Student: What is the target?

Tutor: Delta-aminolevulinic acid dehydratase, an enzyme of heme biosynthesis. The site combines strands, helices and loops, and is rich in tyrosines and aliphatic side chains, with several lysines. Structures and binding effects here all come from evaluating computer-modelled interfaces, not from measurement.

Student: These are the starting sequences, with the nanobody numbered sequentially along its chain.

Target: MAQANYKEALLEAQLDEDEGADILMVKPAMPYLDIIKGLKDQSNLPIAAYHVSGEYAMLKAAAMNGWLDEKAVVLEALMSIRRAGASVILTYYAKQAAKWLQE

Starting nanobody: QVQLVQSGGGLVQAGGSLRLSCAASVRLFRIDLMGWYRQAPGKQRELVADILSNGIAFYADSGKGRFTISRDNAKNTVYLQMNRLKPEDTAVYYCHAIIEDRLLQEAWGQGTQVTVSS

Predicted structure:
């Protein structure tokens, strides 16, 4: 889903739910936090948000260049997605984030 | 279920080179992220290098400048070329893959020992 119109995205999600979807997906995640929130408010279905390869690459590149603290910015991004209403986050950082959250 | 078959590894003197291979049971273009981790005794598994489906690669500081990750689509295999090896590179090396199939699915190779003697 890559819609610029908030209301259209919510309508499309409602139609998917009416057609029997068991999970709603927002992809990519960070540019669409408002859509995630809107879906969470509108639906009882779990919301999955996909932190896509481009979003992974942006954080990884900035961290490896020493511009940002990787742990800090990754956890901030994942928290933002969760706080918006996603109950499932698809991320290439999953294993690393799990280790960081245990520290 | 994605299977990852590793080969390569072994014993090498410091300054030497090894090439690790990882053949995938699915076409490489289906794999969103593939890479190599390593685990030394008593340490946590750590990222060495990974490569996105579009070919962009990232390297951990420990091997940057010495290690190269690459793909060969014809052989359906991902490689880690390790040059100028140091005793500190001694570890079990694991191939790793992440594939989107409704959700993200993850696969690990069986691991291969790399031992670098001084």
């Amino acid at each position: 889903m890559a819609q610029a119109n908030y209301k259209e995205a919510l309508l499309e999600a409602q139609l998917d739910e009416d057609e029997g979807a068991d999970i709603l997906m927002v992809k990519p995640a960070m540019p669409y936090l408002d859509i995630i929130k809107g879906l969470k408010d509108q639906s009882n279905l779990p919301i999955a948000a996909y932190h896509v390869s481009g979003e992974y690459a942006m954080l990884k590149a900035a961290a490896m260049n020493g511009w940002l603290d990787e742990k800090a910015v990754v956890l901030e991004a994942l928290m933002s997605i969760r706080r918006a209403g996603a109950s499932v986050i698809l991320t290439y950082y999953a294993k690393q984030a799990a280790k960081w959250l245990q520290e | 279920q994605v299977q990852l078959v590793q080969s390569g590894g072994g014993l090498v003197q410091a300054g030497g080179s090894l090439r690790l291979s990882c053949a995938a049971s699915v076409r490489l273009f289906r794999i969103d992220l593939m890479g190599w981790y390593r685990q030394a005794p008593g340490k946590q598994r750590e990222l060495v290098a990974d490569i996105l489906s579009n070919g962009i690669a990232f390297y951990a500081d420990s091997g940057k400048g010495r290690f190269t990750i690459s793909r060969d689509n014809a052989k359906n295999t991902v490689y880690l070329q390790m040059n100028r090896l140091k005793p500190e590179d001694t570890a079990v090396y694991y191939c790793h893959a992440i594939i989107e199939d409704r959700l993200l699915q993850e696969a690990w190779g069986q691991g291969t020992q790399v031992t670098v003697s001084s």

Taking that as the baseline, what happens if the binder changes Leu52 to His, Phe58 to Tyr, Leu103 to Lys and Leu104 to Tyr?

Tutor: Predicted binding is greatly reduced, with no reliable placement. Leu52 only grazed the target, but Phe58 lay against target Tyr56, Ala57, Lys60, Ala61 and Met64, and both CDR3 leucines touched target Leu90. More polar groups may suit these greasy contacts poorly.

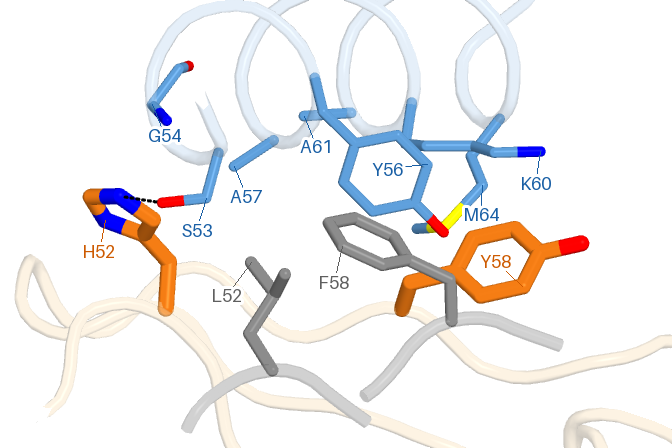
Phe58 to Tyr and Leu52 to His near target Tyr56, Ala57 and Met64, with old side chains gray, new ones orange and target residues blue. Dashes in these pictures mark polar contacts in a single prediction; a bond that most other predictions lack is treated as absent in the text.

Student: What about Ile31 to Asp, Leu33 to Lys, Ile98 to Glu and Leu103 to Trp?

Tutor: This design outperforms in silico and becomes the baseline. Ile31 had no stable contact, whereas Asp31 hydrogen-bonds to target Tyr50, Ser53 and Tyr92, whose hydroxyls suit a carboxylate. Trp103 extends the leucine's contact with target Leu90 to Ile23 and Ala48. Lys33 and Glu98 keep their predecessors' tyrosine packing, while binder Asp50 loses its hydrogen bond to target Tyr56. No substitution can take sole credit.

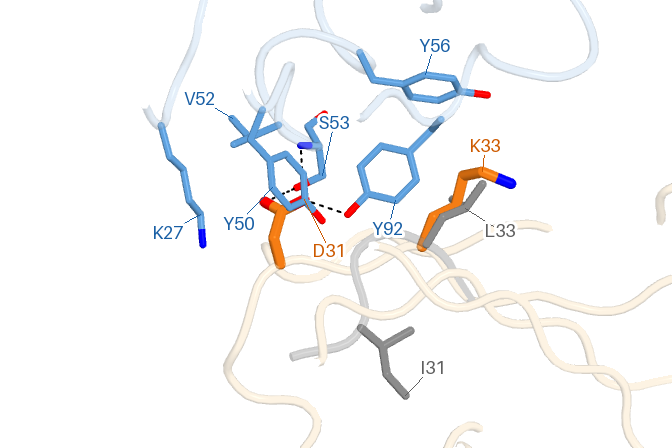
Ile31 to Asp and Leu33 to Lys beside target Tyr50, Ser53, Tyr56 and Tyr92.

Student: And Asp31 to Thr with Asp32 to Lys?

Tutor: The calculation strongly disfavors them and settles on no pose. Asp31 supplied a hydrogen-bond network, and Asp32's backbone bonded to target Tyr92. Threonine may not reproduce that network, and lysine could be repelled by target Lys27.

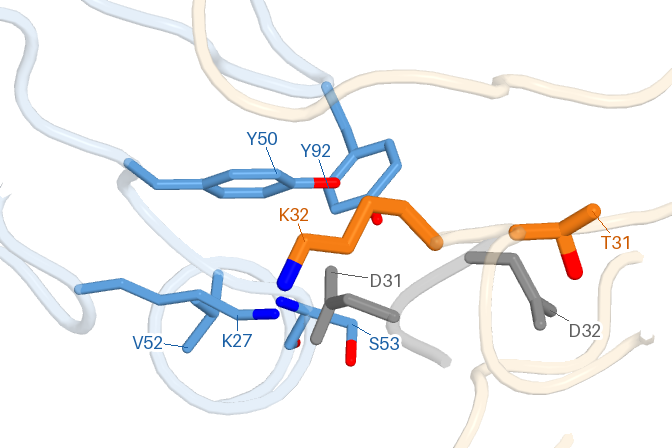
Asp31 to Thr and Asp32 to Lys, overlaid near target Lys27, Tyr50 and Tyr92.

Student: Suppose we take Asp31 to Lys, Leu52 to Arg, Glu100 to Asp and Leu104 to Phe?

Tutor: A far weaker binder is expected, with its position uncertain. Lysine reverses the charge at 31, and arginine puts charge where Leu52 packed against target Tyr56 and Ala57. The shorter Asp100 might also miss the salt bridge Glu100 made with target Lys27.

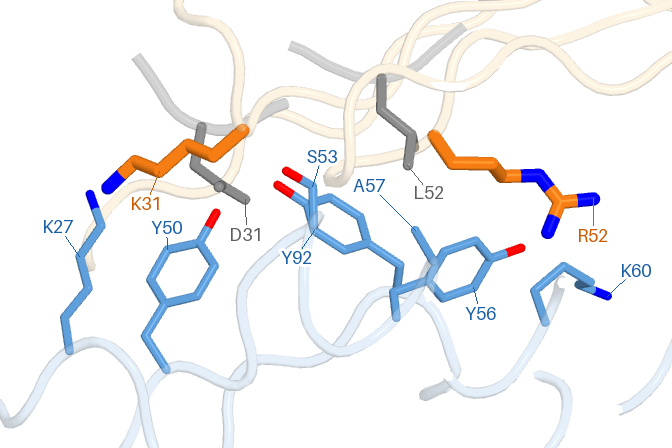
Asp31 to Lys and Leu52 to Arg, overlaid near target Tyr50, Ser53 and Tyr56.

Student: How about Leu52 to Tyr, Ser53 to Arg, Phe58 to Gly and Glu100 to Asn?

Tutor: The modelled interface deteriorates sharply, leaving no trustworthy arrangement. Glycine removes the ring that covered target Ala57 through Met64, and neutral asparagine cannot form a salt bridge with target Lys27. Binder Ser53, which hydrogen-bonded to the target's own Ser53, also becomes much bulkier.

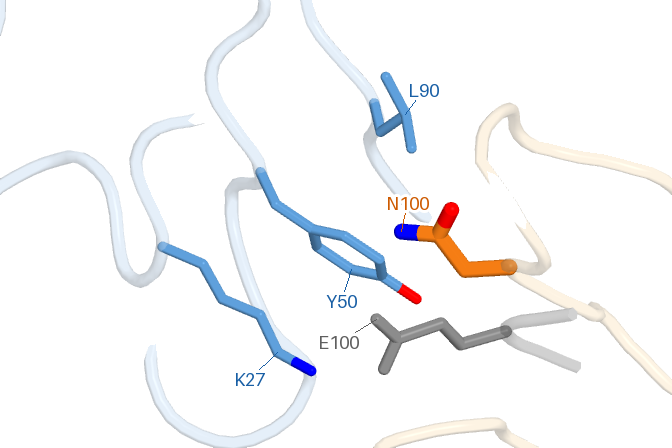
Glu100 to Asn, overlaid near target Lys27, Tyr50 and Leu90.

Student: What does Leu52 to Tyr do alongside Tyr59 to Lys?

Tutor: The pair underperforms badly in silico, without a dependable pose. Leu52 fitted against target Ser53, Tyr56 and Ala57, while Tyr59 merely brushed target Met64. That suggests a poor fit for the ring at 52, though the lysine could contribute.

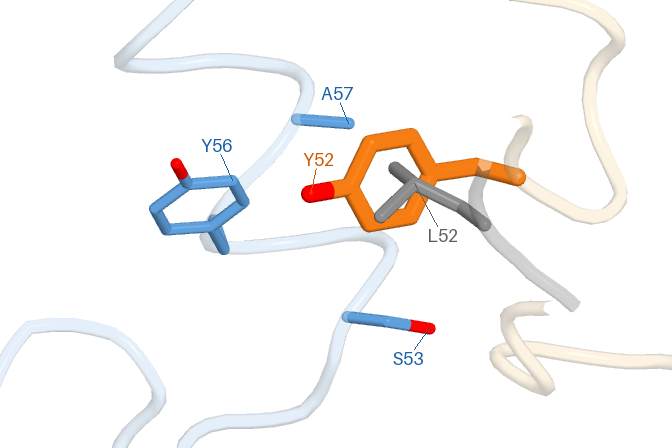
Leu52 to Tyr beside target Ser53, Tyr56 and Ala57.

Student: And Lys33 to Ile, Ser53 to Lys, Glu100 to Val and Leu104 to Tyr?

Tutor: Predicted binding falls steeply, and the complex is poorly defined. Valine gives up the charge pairing with target Lys27, and tyrosine may be too large where Leu104 nestled against target Leu90, Thr91 and Tyr92.

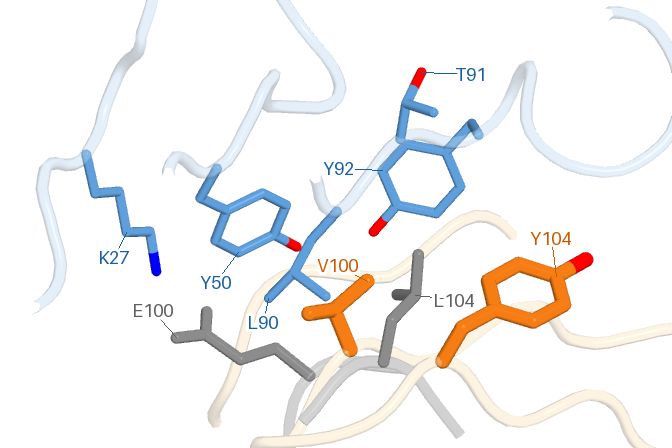
Glu100 to Val and Leu104 to Tyr near target Lys27, Leu90 and Tyr92.

Student: What about Asp31 to Asn, Lys33 to Leu, Glu98 to Ile and Gln105 to Glu?

Tutor: This design is disfavored by the calculation. Asn31 makes only a backbone hydrogen bond to target Tyr92 in place of Asp31's network. Leu33 and Ile98 still meet the same tyrosines, and position 105 stays out of contact. Since asparagine has nearly aspartate's shape, the charge probably matters, although other contacts shift too.

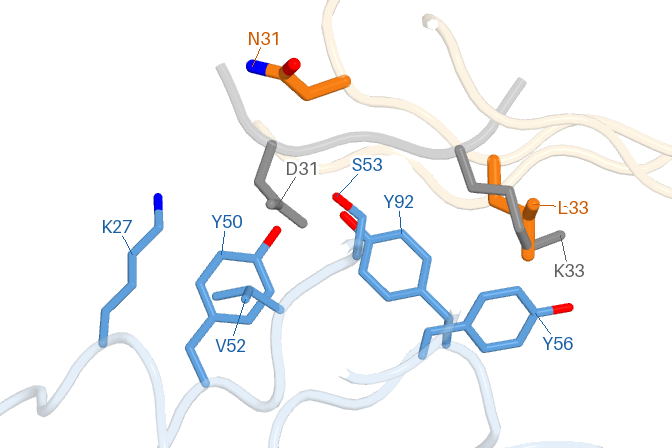
Asp31 to Asn and Lys33 to Leu near target Tyr50, Ser53 and Tyr92.

Student: How do Arg30 to Ser and Ile56 to Ser fare?

Tutor: Predicted binding is improved, and both are carried into the baseline. Neither binder position touches the target consistently before or after, so the contacts do not explain the gain.

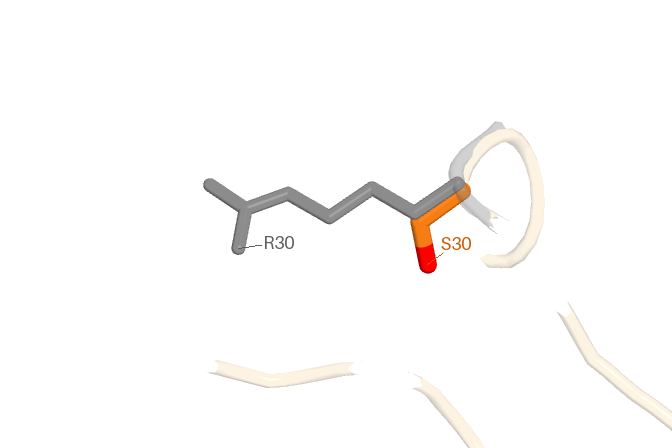
Arg30 to Ser, with no target residue close enough to draw.

Student: And Leu28 to Ser, Phe29 to Ser, Tyr59 to Met and Ile99 to Leu?

Tutor: The calculation favors this design, making it the baseline. None of the new side chains holds a steady contact, and Tyr59's slight touch on target Met64 disappears. Elsewhere, Trp103 reaches target Met25 and Asp31 gains hydrogen bonding to target Tyr50, while binder Ser53 loses its bond. The benefit may be indirect, through how the loops sit.

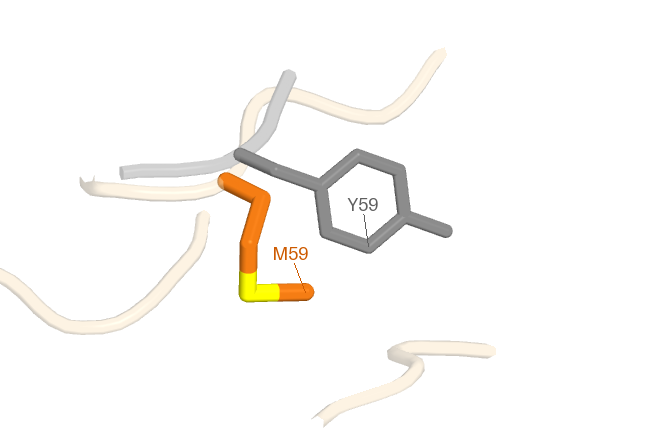
Tyr59 to Met, with no target residue near enough to show.

Student: What happens with Leu104 to Ala and Glu106 to Lys?

Tutor: The design is expected to bind much more weakly and has no clear placement. Alanine lacks the bulk that Leu104 set against target Tyr50, Leu90, Thr91 and Tyr92. Glu106 only skimmed target Lys95, but a lysine there could be repelled.

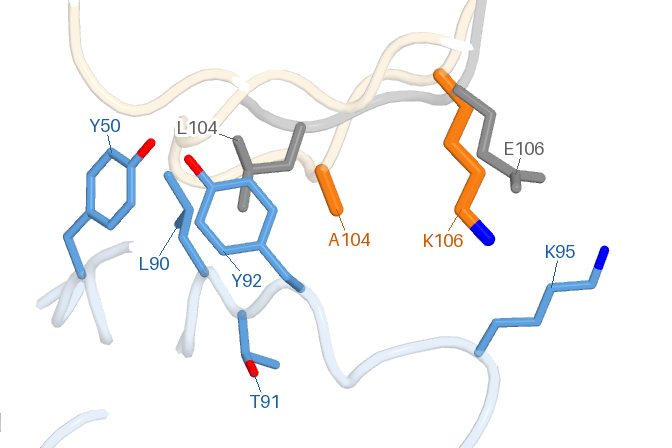
Leu104 to Ala and Glu106 to Lys, overlaid near target Leu90, Tyr92 and Lys95.

Student: What about Ser30 to Asp, Asp31 to Ser, Trp103 to Leu and Leu104 to Met?

Tutor: The modelled interface deteriorates greatly. In this baseline Ser30 hydrogen-bonds to target Lys27, but neither Asp30 nor Ser31 keeps a stable contact, so moving the carboxylate one place does not appear to preserve its role. Leu103 only grazes the hydrophobic patch that tryptophan covered. Met104 retains most of the leucine's partners but loses target Tyr50.

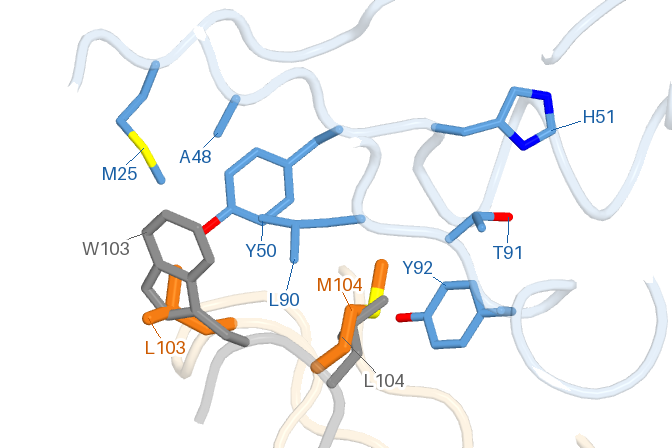
Leu104 to Met and Trp103 to Leu near target Met25, Tyr50 and Leu90.

Student: And Asp31 to Thr, Lys33 to Gln, Ser53 to Asp and Leu104 to Asp?

Tutor: Together they are heavily disfavored, and the model cannot place the binder with confidence. Besides removing Asp31's carboxylate, the design puts a charge where Leu104 packed against target Leu90 and the tyrosines. Shielding that charge from water would probably be costly.

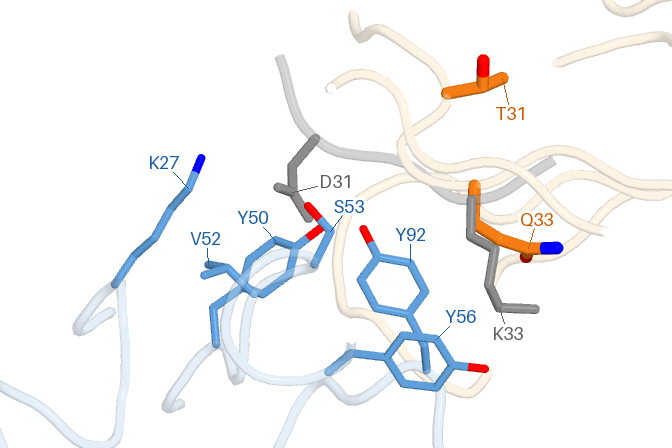
Asp31 to Thr and Lys33 to Gln, overlaid near target Tyr50, Tyr56 and Tyr92.

Student: How does Asp32 to Gly with Lys33 to His compare?

Tutor: It underperforms by a wide margin in silico, with no settled pose. Glycine could still make Asp32's backbone bond to target Tyr92, but may loosen the loop. Histidine may fit against target Tyr56 and Tyr92 less well than lysine's flexible chain.

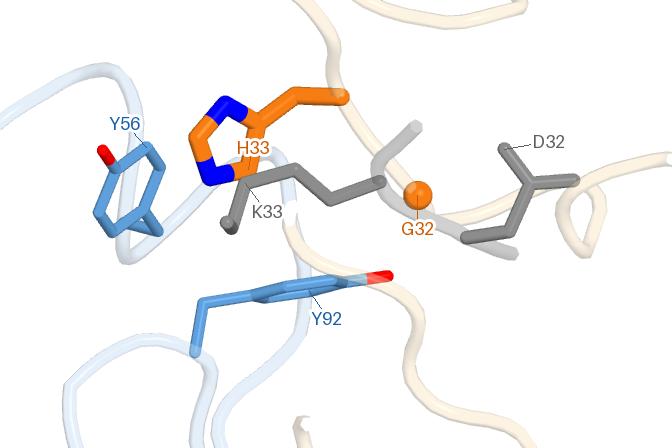
Lys33 to His and Asp32 to Gly beside target Tyr56 and Tyr92.

Student: What about Asp32 to Ser and Phe58 to Tyr?

Tutor: Predicted binding is much reduced. Ser32 keeps the backbone bond to target Tyr92, but Tyr58 holds only target Met64, losing Ala57 and Lys60. Trp103 and Leu104 also lose some packing. The added hydroxyl may displace the ring, though the loss of Asp32's charge could also matter.

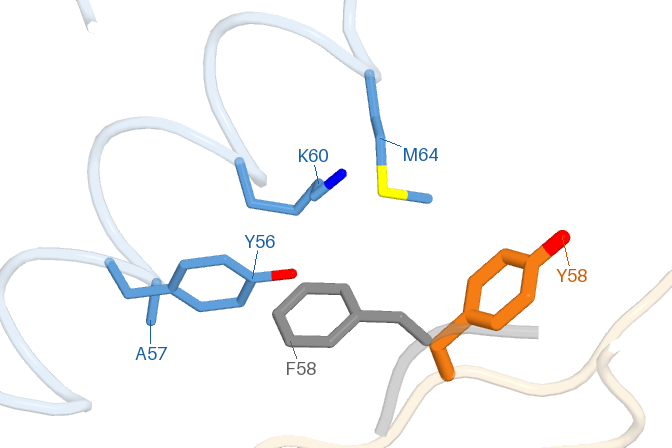
Phe58 to Tyr near target Ala57, Lys60 and Met64.

Student: And Asp31 to Tyr, Leu52 to Arg, Glu100 to His and Trp103 to Phe?

Tutor: The calculation strongly disfavors this combination and finds no convincing pose. It removes the carboxylates that bonded to target Tyr50 and Lys27, adds charge at Leu52's packing site, and shrinks the ring spanning target Ile23, Met25, Ala48 and Leu90. Their effects cannot be separated.

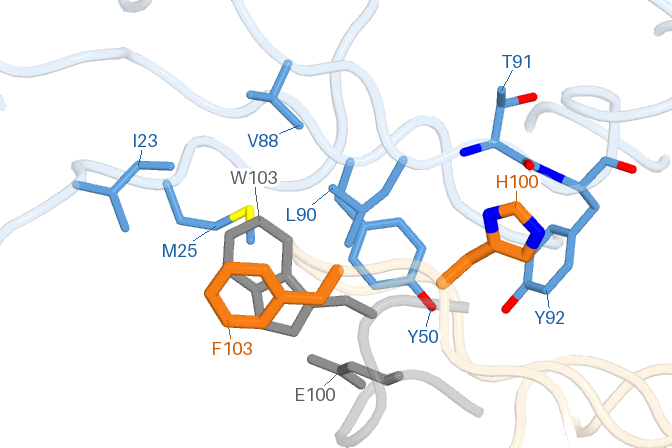
Trp103 to Phe and Glu100 to His, overlaid near target Ile23, Met25 and Tyr50.

Student: What happens with Leu52 to Val and Glu98 to Asp?

Tutor: A much weaker binder is expected, its orientation unresolved. Both substitutions preserve chemistry but shorten the side chain. Leu52 reached target Tyr56 and Ala57, and Glu98 lay against target Tyr92, so length may matter at either position.

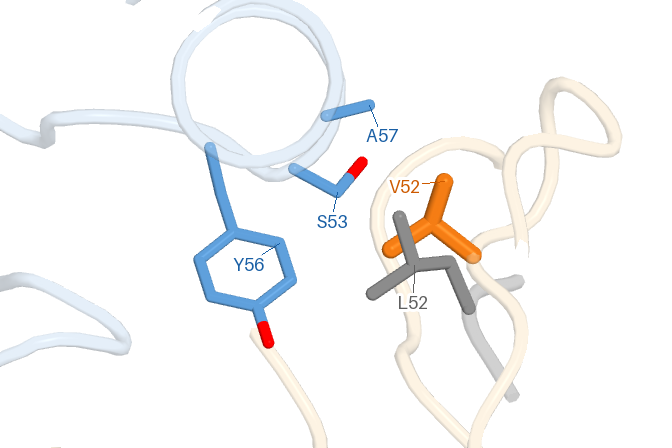
Leu52 to Val beside target Ser53, Tyr56 and Ala57.

Student: And Asp31 to Thr, Asp32 to Trp, Leu104 to Phe and Glu106 to Gln?

Tutor: The modelled interface deteriorates severely, with no credible placement. Asp31's carboxylate is lost again, and large rings replace two residues that both met target Tyr92, possibly crowding it.

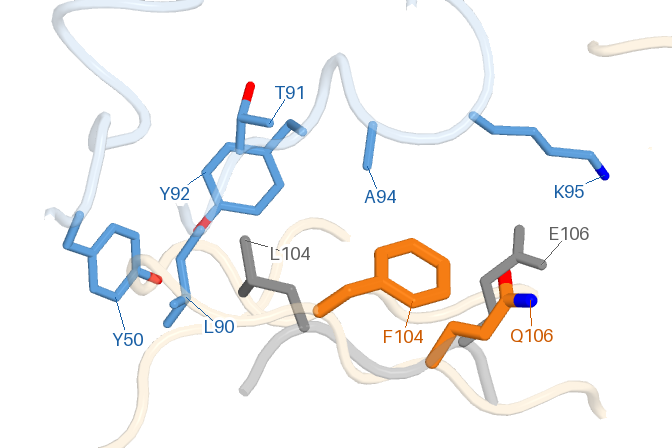
Leu104 to Phe and Glu106 to Gln, overlaid near target Leu90, Tyr92 and Lys95.

Student: Which design comes out best overall?

Tutor: The baseline with Ser28, Ser29, Ser30, Asp31, Lys33, Ser56, Met59, Glu98, Leu99 and Trp103. It has a confidently modelled interface and far better predicted binding than the start.

Its sequence: QVQLVQSGGGLVQAGGSLRLSCAASVRSSSDDKMGWYRQAPGKQRELVADILSNGSAFMADSGKGRFTISRDNAKNTVYLQMNRLKPEDTAVYYCHAELEDRWLQEAWGQGTQVTVSS

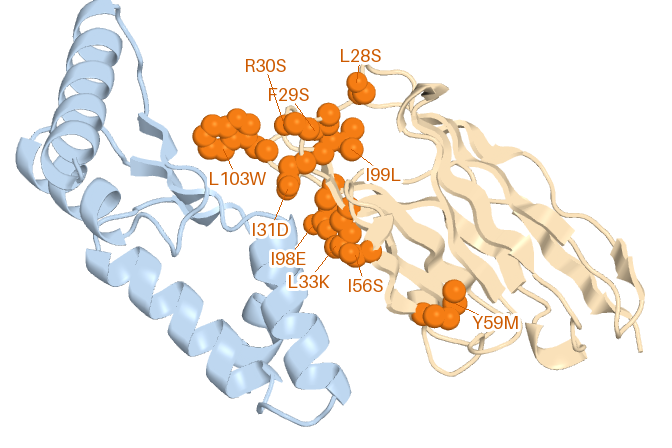
The whole final complex, with the target pale blue, the binder pale orange and side chains that differ from the start as orange spheres.

Student: So what does this target want from a binder?

Tutor: The predictions favor an aspartate at binder position 31, bonding to target Tyr50, Ser53 and Tyr92, and a glutamate at 100, pairing with target Lys27, which Ser30 also reaches. They favor broad hydrophobic cover from Trp103 over target Ile23, Met25, Ala48 and Leu90, with Leu104 alongside. Leu52 and Phe58 supply nonpolar packing on the target helix around Ala57. The long chains of Lys33 and Glu98 lie against target Tyr92, which Asp32 holds through its backbone.

The calculation disfavors designs that remove the carboxylate at 31 or 100, shrink Trp103, or alter the size or polarity of Leu52, Phe58 or Leu104. Peripheral positions such as 28, 29 and 56 accept serine. Because every substitution came with others, these preferences are inferences about individual positions, and actual binding remains unknown.